# Interface chemistry of a minibinder against a NifU family protein

The target was a bacterial SUF system NifU family Fe-S cluster assembly protein.

Target sequence: MSESLYRDTLKDHMHHQRFAGRLEPADLKAVVHNPLCGDELELTIVLGGDPSKGAQRPIQEARNQVRACSICVASASLMGESIQGLSLEEANNLGTTFREAMETGELPDSPPEFLPPLMAIRKHKSRIRCAALAWNALEECTQQVTNPKLEG

Starting minibinder sequence: RRRLSGEEQIDVFFDLARRYRLPNVPELLEAALDAAGVFADPDADDEEYRDAADHLARSFRNAGGLDISAENLYRFFARGTLDEDEVAEAARRR

This is the structural model for those sequences.
């Protein structure tokens, strides 16, 4: 019953990626790939708010350009819906929640809406890399802000 | 015509890996077993089968160095039949 709803949600995002594309100019950009299958994802972010606030700045808009499998597309779409308007730090915390759920197999209490549909892929460990790709790009963008040496 | 058992799929995979000296064997095995699980799932639809086969084909090409079609890999891991000429040609192109 709920598994059927989550399968339908995942398929909708596979076919209709939200926030697809590239922002130019962007404040942050990361390109990541899955070393096994070669899937590629580019995240571009425009930050709002006070430029001095680092990772506390809100994401004014974030978009993913994806050349990848359907799972990667669906996960990028779910991330895109979930992170608009959040601070960069809050968005990165959602990525931490994702990684913990994949590791433990357990949803947290009151899970973020993006997460339950993705739990089904956990049984296919090679596909976890596909689902993680967008969140890996977000983590790289966050590191550009929290580690000034990486901003070079 | 018959579906390979999990043990048969493992045996077939290692025969392929040995014959063509595949790199990244543990990662490719994981991908192959995941795809085989999808191919054996009676609730999966054609789109899910194609996605699994395409992901496996990309993994074999990118990590394994063998550019084998998704259709051949589906037949191999779901049904135990292999277009050996395609695989040999892919191995020669490495």
């Amino acid at each position: 019953m709920s598994e059927s709803l989550y399968r339908d949600t995942l398929k909708d995002h596979m076919h209709h990626q939200r926030f697809a594309g590239r922002l130019e100019p962007a404040d942050l950009k990361a390109v990541v790939h899955n070393p096994l299958c070669g899937d590629e994802l580019e995240l571009t972010i425009v930050l709002g708010g006070d430029p001095s606030k680092g990772a506390q700045r809100p994401i004014q808009e974030a978009r993913n350009q994806v050349r990848a499998c359907s799972i990667c597309v669906a996960s990028a779409s779910l991330m895109g819906e979930s992170i608009q308007g959040l601070s960069l730090e809050e968005a990165n915390n959602l990525g931490t929640t994702f990684r913990e759920a994949m590791e433990t197999g357990e949803l947290p209490d009151s899970p973020p809406e993006f997460l339950p549909p993705l739990m089904a892929i956990r049984k296919h460990k090679s596909r976890i890399r596909c689902a993680a790709l967008a969140w890996n790009a977000l983590e790289e963008c966050t590191q550009q802000v929290t580690n000034p040496k990486l901003e070079g | 015509r018959r579906r390979l058992s999990g043990e048969e799929q493992i045996d077939v995979f290692f025969d392929l890996a040995r014959r063509y000296r595949l790199p990244n064997v543990p990662e490719l095995l994981e991908a192959a077993l995941d795809a085989a699980g999808v191919f054996a799932d009676p609730d999966a639809d054609d789109e899910e089968y194609r996605d699994a086969a395409d992901h496996l084909a990309r993994s074999f090409r990118n990590a394994g160095g063998l550019d084998i079609s998704a259709e051949n890999l589906y037949r191999f891991f779901a049904r135990g039949t292999l277009d050996e000429d395609e695989v040999a040609e892919a191995a020669r192109r490495r």

All structures and effects on binding were computed with a model rather than measured.

## Polar contacts of helices 2 and 3

The first variant carried the swaps E30S+E48D+N62D. Binder E30, on helix 2, had formed a salt bridge with target R129. On helix 3, E48 had paired with target R7, and N62 had hydrogen-bonded to the target backbone at P35 and L36. Predicted binding was sharply reduced, and the model could no longer place the binder reliably. Shortening both glutamates may have put their basic partners out of reach, although the new charge at 62 could also have contributed.

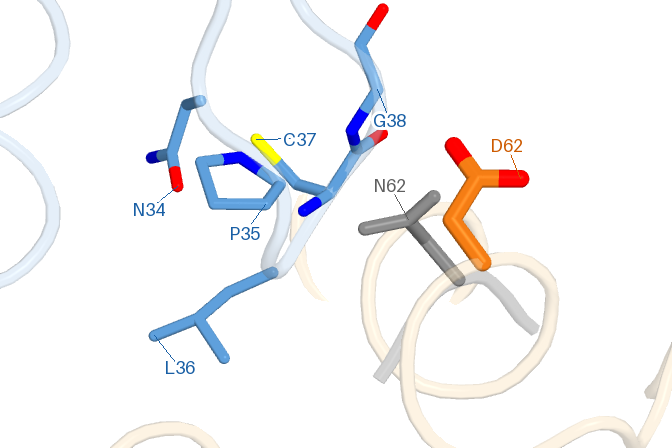
N62D is shown with the old side chain in gray, the new one in orange and target residues N34 to G38 in blue. Only one of the repeated predictions is pictured each time, with dashes for its possible hydrogen bonds; some don't hold up in repeat predictions, and the text doesn't count them.

H55D+N62M was also made from the starting design, which remained the baseline. It replaced the same asparagine and a helix 3 histidine that had rested against target C37 and R127. The pair was computed to be highly unfavorable, with no dependable binding geometry. Loss of either the histidine's flat ring or the asparagine's hydrogen-bonding amide could have been responsible.

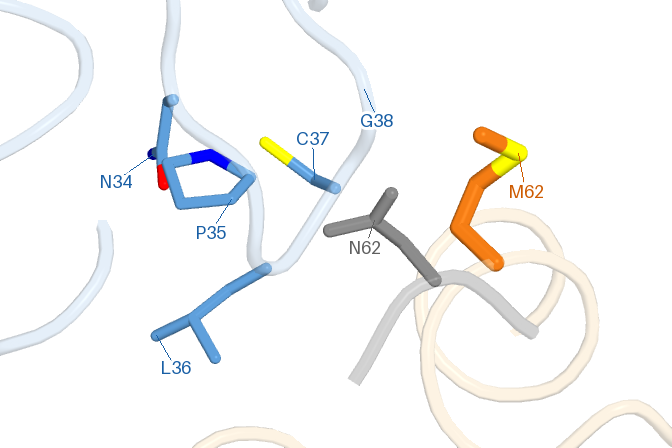
N62M is shown beside target P35, L36, C37 and G38.

D34N+E47D combined two conservative swaps. Binder D34, on helix 2, had hydrogen-bonded to the backbone of target K125 and S126 and to the S126 side chain, while E47, on helix 3, had engaged target K11 and H15. A large predicted loss followed, and the complex became uncertain. Backbone NH groups generally suit a carboxylate better than a neutral amide, which offered one explanation; the shorter reach at 47 offered another.

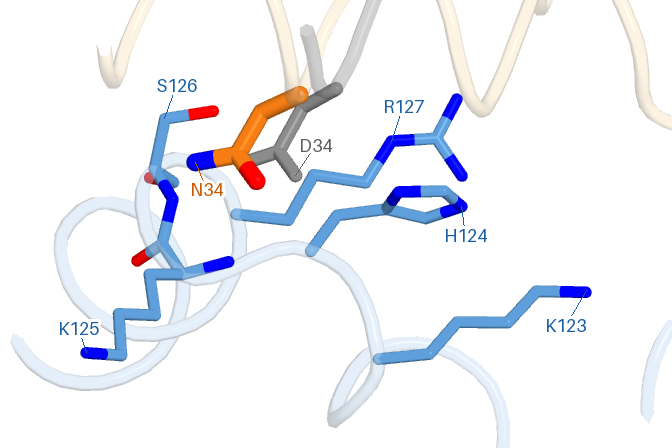
D34N is shown with target residues K123 to R127.

E48G+D51L+N62G removed three polar side chains from helix 3, including D51, which had hydrogen-bonded to target S70 and paired with target R127. Predicted affinity was far lower, so the starting design was again retained. No reliable interface emerged. Besides giving up polar contacts, the variant introduced two glycines that may have loosened the helix.

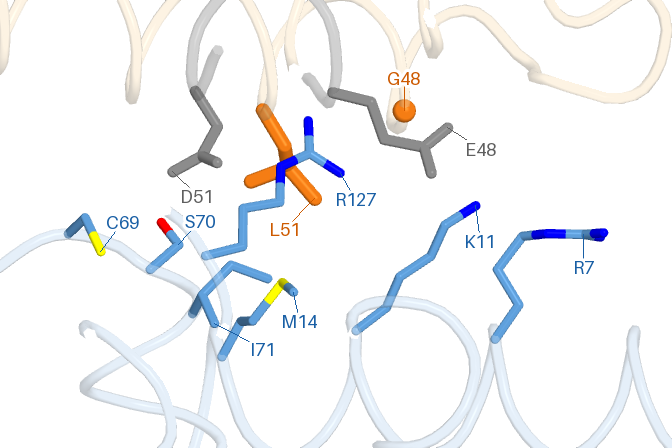
D51L and E48G are shown with target residues including R7, K11, S70 and R127.

## Positions facing target L36 and C37

In E27L+S59A, both old residues had faced target L36, E27 only glancingly from helix 2 and S59 more closely from helix 3. The combination was predicted to be neutral and was not kept. A59 preserved the L36 contact, L27 only brushed target L36 and R129, and binder R58 lost its packing against target C37. The serine hydroxyl appeared dispensable.

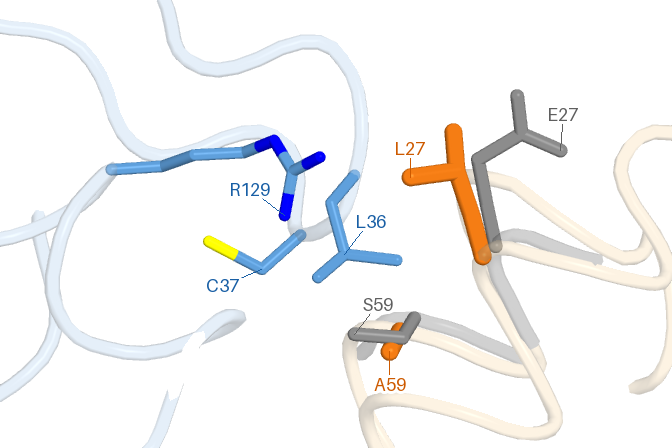
S59A and E27L are shown near target L36, C37 and R129.

V12I+E27L+S59V revisited these two neighbors of target L36 and added a swap in helix 1, where V12 had made no lasting target contact. Predicted binding was improved, and this variant became the baseline. L27 now lay against target L36 and V59 against C37. Binder E48 gained a salt bridge to target K11 and H55 reached target S126, while binder N62 and A63 lost some packing. Better nonpolar coverage of the target loop was a plausible cause, but an internal effect of I12 could not be excluded.

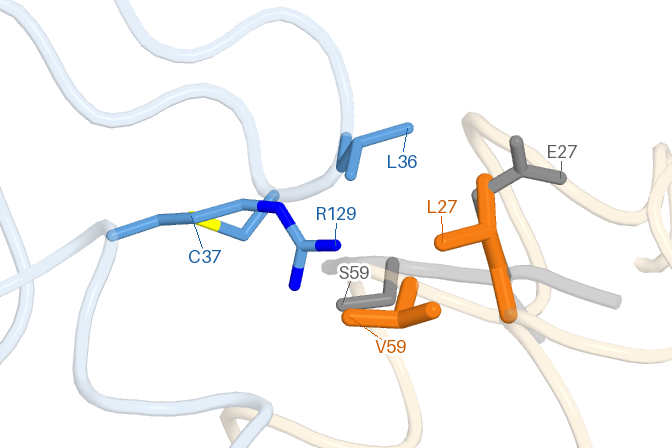
S59V and E27L are shown near target L36, C37 and R129.

E47A+H55E altered two helix 3 residues of the new baseline, in which E47 had hydrogen-bonded to target H15 and H55 had sat among target C37, S126 and R127. The swaps were predicted to be strongly deleterious, leaving no trustworthy placement. Glutamate may have been a poor substitute for the ring despite the nearby arginine, though truncating E47 also removed a polar anchor.

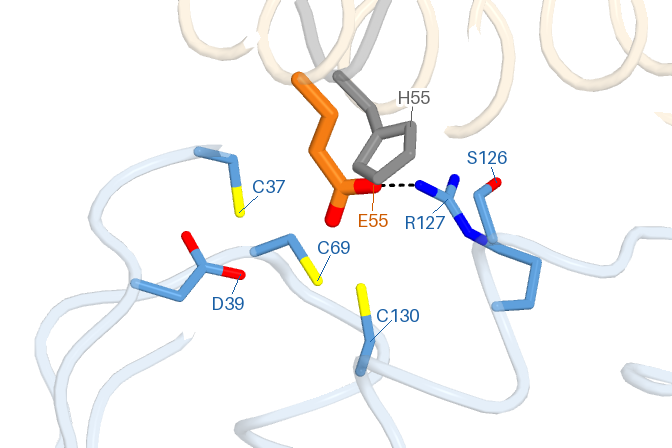
H55E is shown among target residues including C37, S126 and R127.

P26A+V59A replaced a helix 2 proline with no regular target partner and the valine that had touched target C37. Predicted binding was essentially unchanged, and the baseline stood. A59 contacted target L36, and binder N62 regained hydrogen bonds to the target backbone at P35 and L36. Meanwhile, binder L27 lost its packing on L36 and R58 its bond to the target C37 backbone. These shifts may have offset one another, and valine did not appear essential at 59.

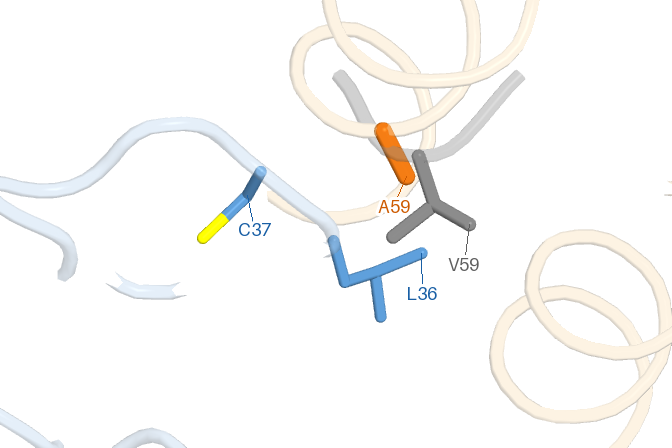
V59A is shown beside target L36 and C37.

## The acidic loop and its flanking helices

A31L+D45E+R58V spanned helix 2, the following loop and helix 3. A31 had grazed target S126, D45 had paired with target K11, and R58 had lain against target C37 and bonded to its backbone. The result was a large predicted loss, with no credible arrangement of the two chains. Valine could supply neither arginine's reach nor its side-chain hydrogen bonds, but crowding at 31 or altered geometry at 45 was also possible.

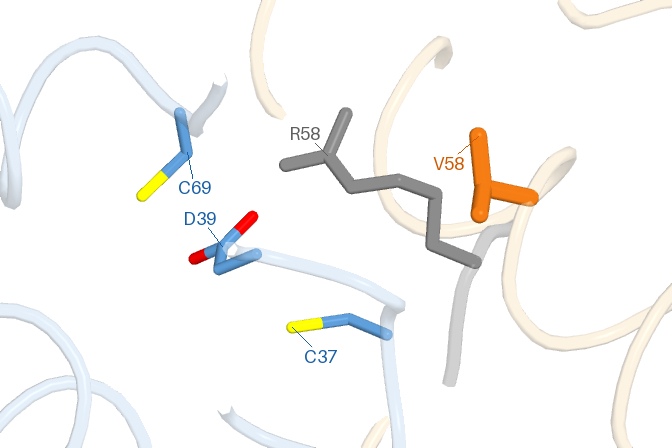
R58V is shown with target C37, D39 and C69.

D43Q+D45S+V59A neutralized two loop acids and again trimmed the valine beside target C37. D43 had bonded to target R7 through its own backbone, and D45 had bridged to target K11. Predicted affinity was much lower. Neither new loop residue held a target contact, binder D41 and E48 lost contacts with R7, and E47 lost its bond to target H15. New contacts elsewhere, including A59 against target L36, did not compensate. Because V59A had been tolerated earlier, the loop swaps were the likelier cause.

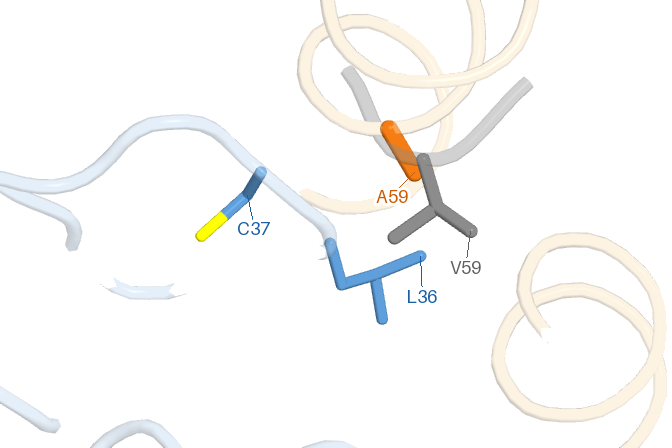
The V59A swap is shown with target L36 and C37.

D34N+E48S+R58F affected three separate sites: the bonds of D34 to target K125 and S126, the salt bridges of E48 to target R7 and K11, and the hold of R58 on target C37. It was computed to be very unfavorable, and its binding mode was unresolved. This second loss involving D34N was consistent with a need for the carboxylate, although each companion swap also removed a polar contact.

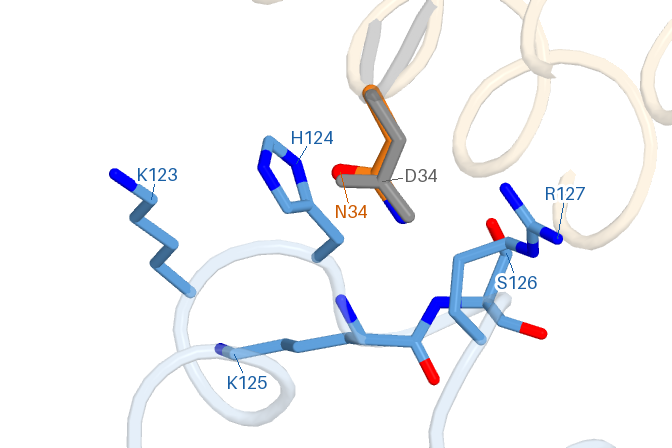
D34N is shown near target K123 to R127, with the variant superimposed on the earlier design's bound position.

L27D+D34H put an acid in place of the leucine touching target L36, and a ring in place of the aspartate bonded to target K125 and S126. Predicted binding was greatly reduced, and no contacts could be assigned with confidence. Histidine probably could not reproduce the compact hydrogen-bond network of D34, and a charge beside nonpolar L36 may have added to the cost.

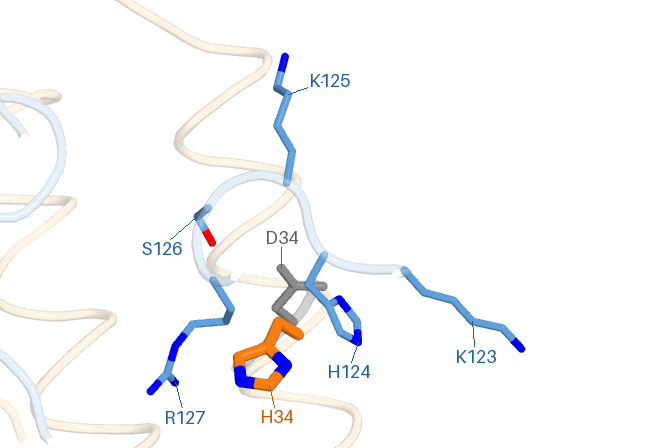
D34H is shown with target residues K123 to R127.

## Around the target segment from K123 to C130

D45I+A52S+H55R replaced the loop partner of target K11, a helix 3 alanine marginally touching target R127, and the histidine against target C37, S126 and R127. The set was predicted to be highly deleterious. I45 lay against target R7, K11 and M14 but could form no salt bridge, while R55 kept C37 and S126 and lost R127. Binder D41 switched from target R7 to K123, and E30 lost its packing on target K125 and S126. Removing an acid and adding a base probably suited this positively charged surface poorly.

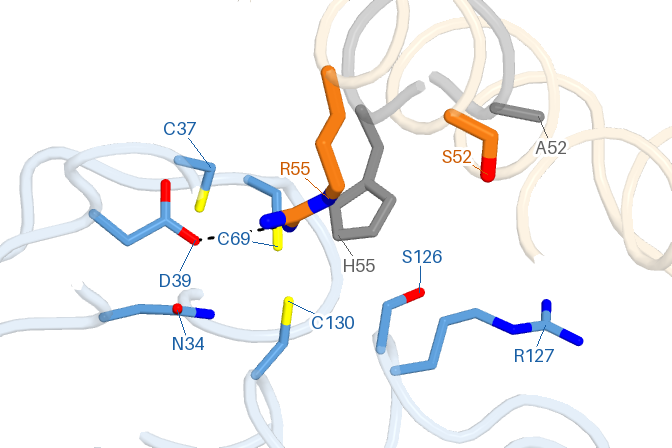
H55R and A52S are shown with target residues including C37, S126 and R127.

A31S+A44Q+H55E changed the same histidine along with two alanines that had lightly touched target S126 and R7, respectively. The predicted loss was large. E55 did form a salt bridge with target R127, yet binder D41 again moved from target R7 to K123, and E30 again lost packing. An added ion pair was thus not sufficient, perhaps because the ring at 55 had helped to seat the binder, though the alanine swaps could also have shifted it.

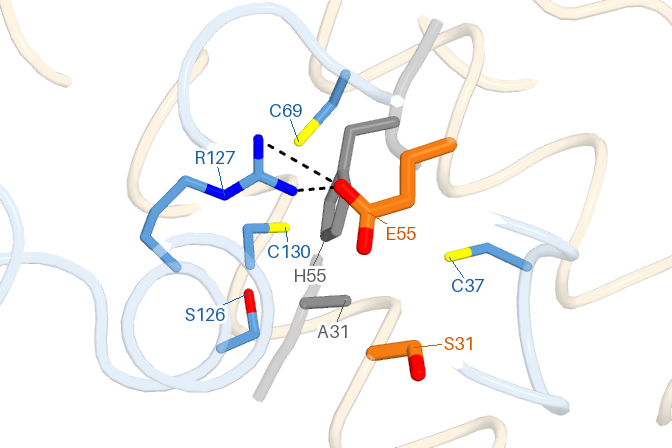
H55E and A31S are shown with target C37, C69, S126, R127 and C130.

V38T+R79G involved a helix 2 valine in slight contact with target H124 and a helix 4 arginine with no persistent target partner. The pair was predicted to be neutral and was not carried forward. T38 remained at the fringe of H124 and G79 made no lasting contact, suggesting that neither position contributed much to the interface.

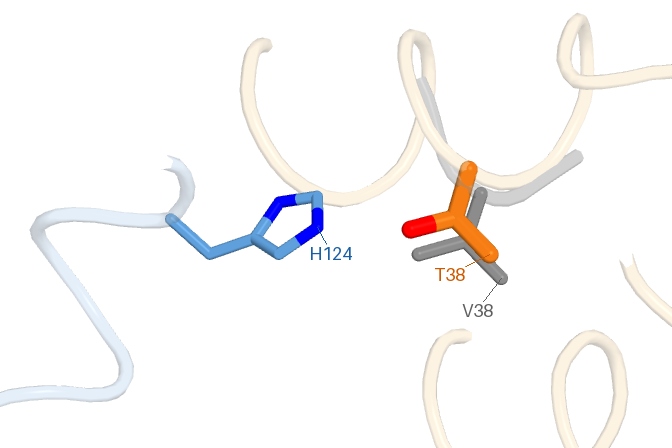
V38T is shown beside target H124.

H55W+N62Y placed large aromatics on helix 3, where H55 had contacted target C37, S126 and R127, and N62 had only skimmed target P35 to G38. Predicted affinity was about the same, so the baseline was retained. W55 kept the histidine's partners and added target C130, and Y62 lay along P35 to G38. However, binder R58 lost its contacts with C37 and E30 its packing on target K125. The site apparently had room for larger rings, but their added packing may have been canceled by these losses.

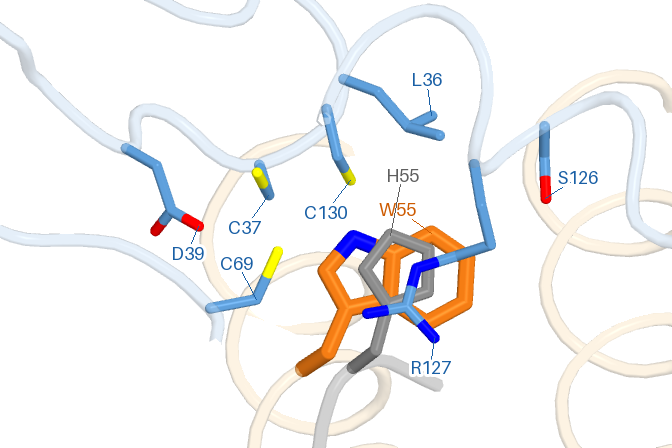
H55W is shown among target residues including C37, S126, R127 and C130.

E30Y+D34S+N62W replaced both helix 2 acids that had engaged target K125, S126 and R129, together with the asparagine at the edge of target P35 to G38. It was computed to be strongly unfavorable, and the model found no convincing complex. Since an aromatic at 62 had just been tolerated, removal of the acids seemed the likelier cause, although tryptophan is bulkier than tyrosine.

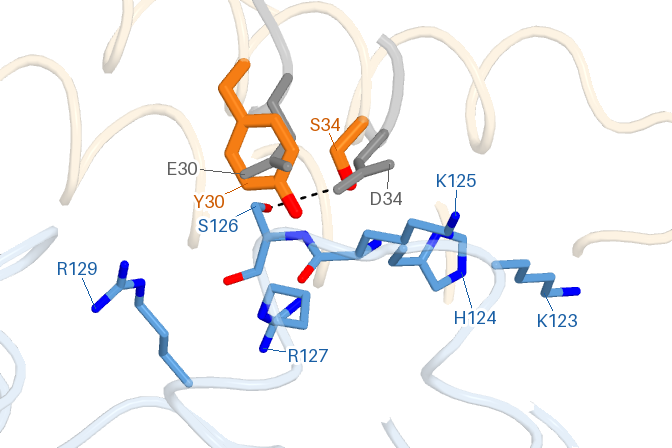
D34S and E30Y are shown with target K123 to R127 and R129.

G37R+Y49R introduced arginines on helices 2 and 3, where neither binder G37 nor Y49 had held a target contact. The outcome was a predicted gain, and the variant became the baseline. R37 hydrogen-bonded to the backbone of target K123, whereas R49 found no stable partner. Binder N62 and A63 recovered packing against target C37 and L36, respectively, and H55 lost its contact with target S126. The new backbone bond was a plausible source of the gain, but replacing a helical glycine, or an indirect effect of R49, may also have helped.

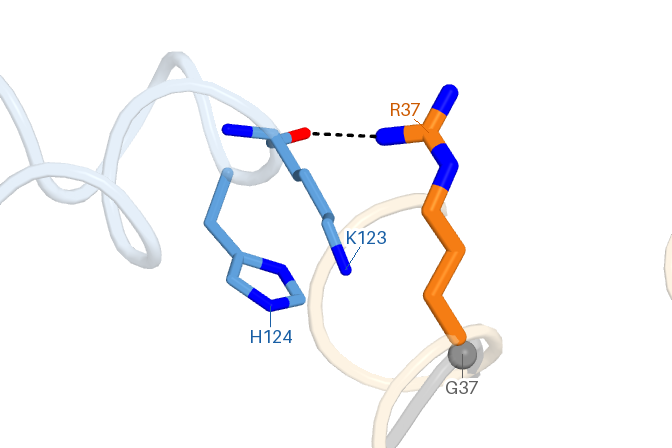
G37R is shown beside target K123 and H124.

## The interface as a whole

The best design carried V12I+E27L+G37R+Y49R+S59V. Its predicted binding was greatly improved over the starting design, and its interface was modelled with confidence.

Final sequence: RRRLSGEEQIDIFFDLARRYRLPNVPLLLEAALDAARVFADPDADDEERRDAADHLARVFRNAGGLDISAENLYRFFARGTLDEDEVAEAARRR

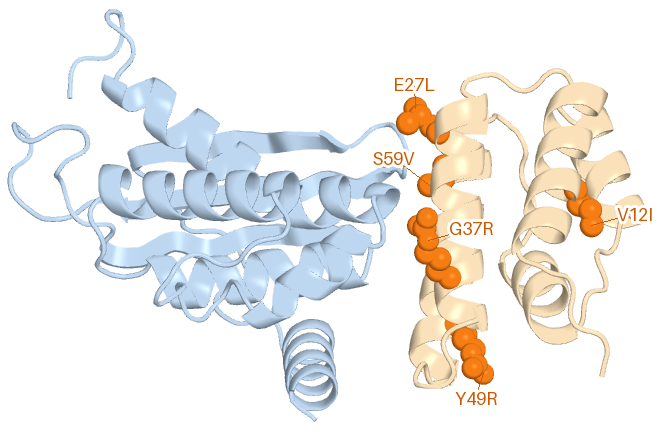
The final complex is shown with the target in pale blue, the binder in pale orange and the side chains that differ from the start as orange spheres.

The predictions favored a binder that met the target's basic surfaces with well-placed acids. On helix 2, E30 paired with target R129 and D34 bonded to target K125 and S126. Binder D41, D45, E47 and E48 served target R7 and K11, while D51 linked target S70 and R127. Every variant that altered E30, D34, D45, E47, E48 or D51 showed a large predicted loss, although no swap was tested alone.

Around target L36 and C37, the predictions favored nonpolar side chains, with leucine at binder position 27, valine or alanine at 59 and alanine at 63, supported by hydrogen bonds from R58 and N62. Position 55 appeared to suit a ring, either histidine or tryptophan, and the best design used arginine at binder position 37 to reach the target K123 backbone. The predictions argued against shortening or neutralizing the anchoring acids, placing aspartate, glutamate or arginine at 55, or exchanging R58 for a hydrophobic residue. Extra aromatic bulk at 55 and 62 was tolerated but brought no predicted gain.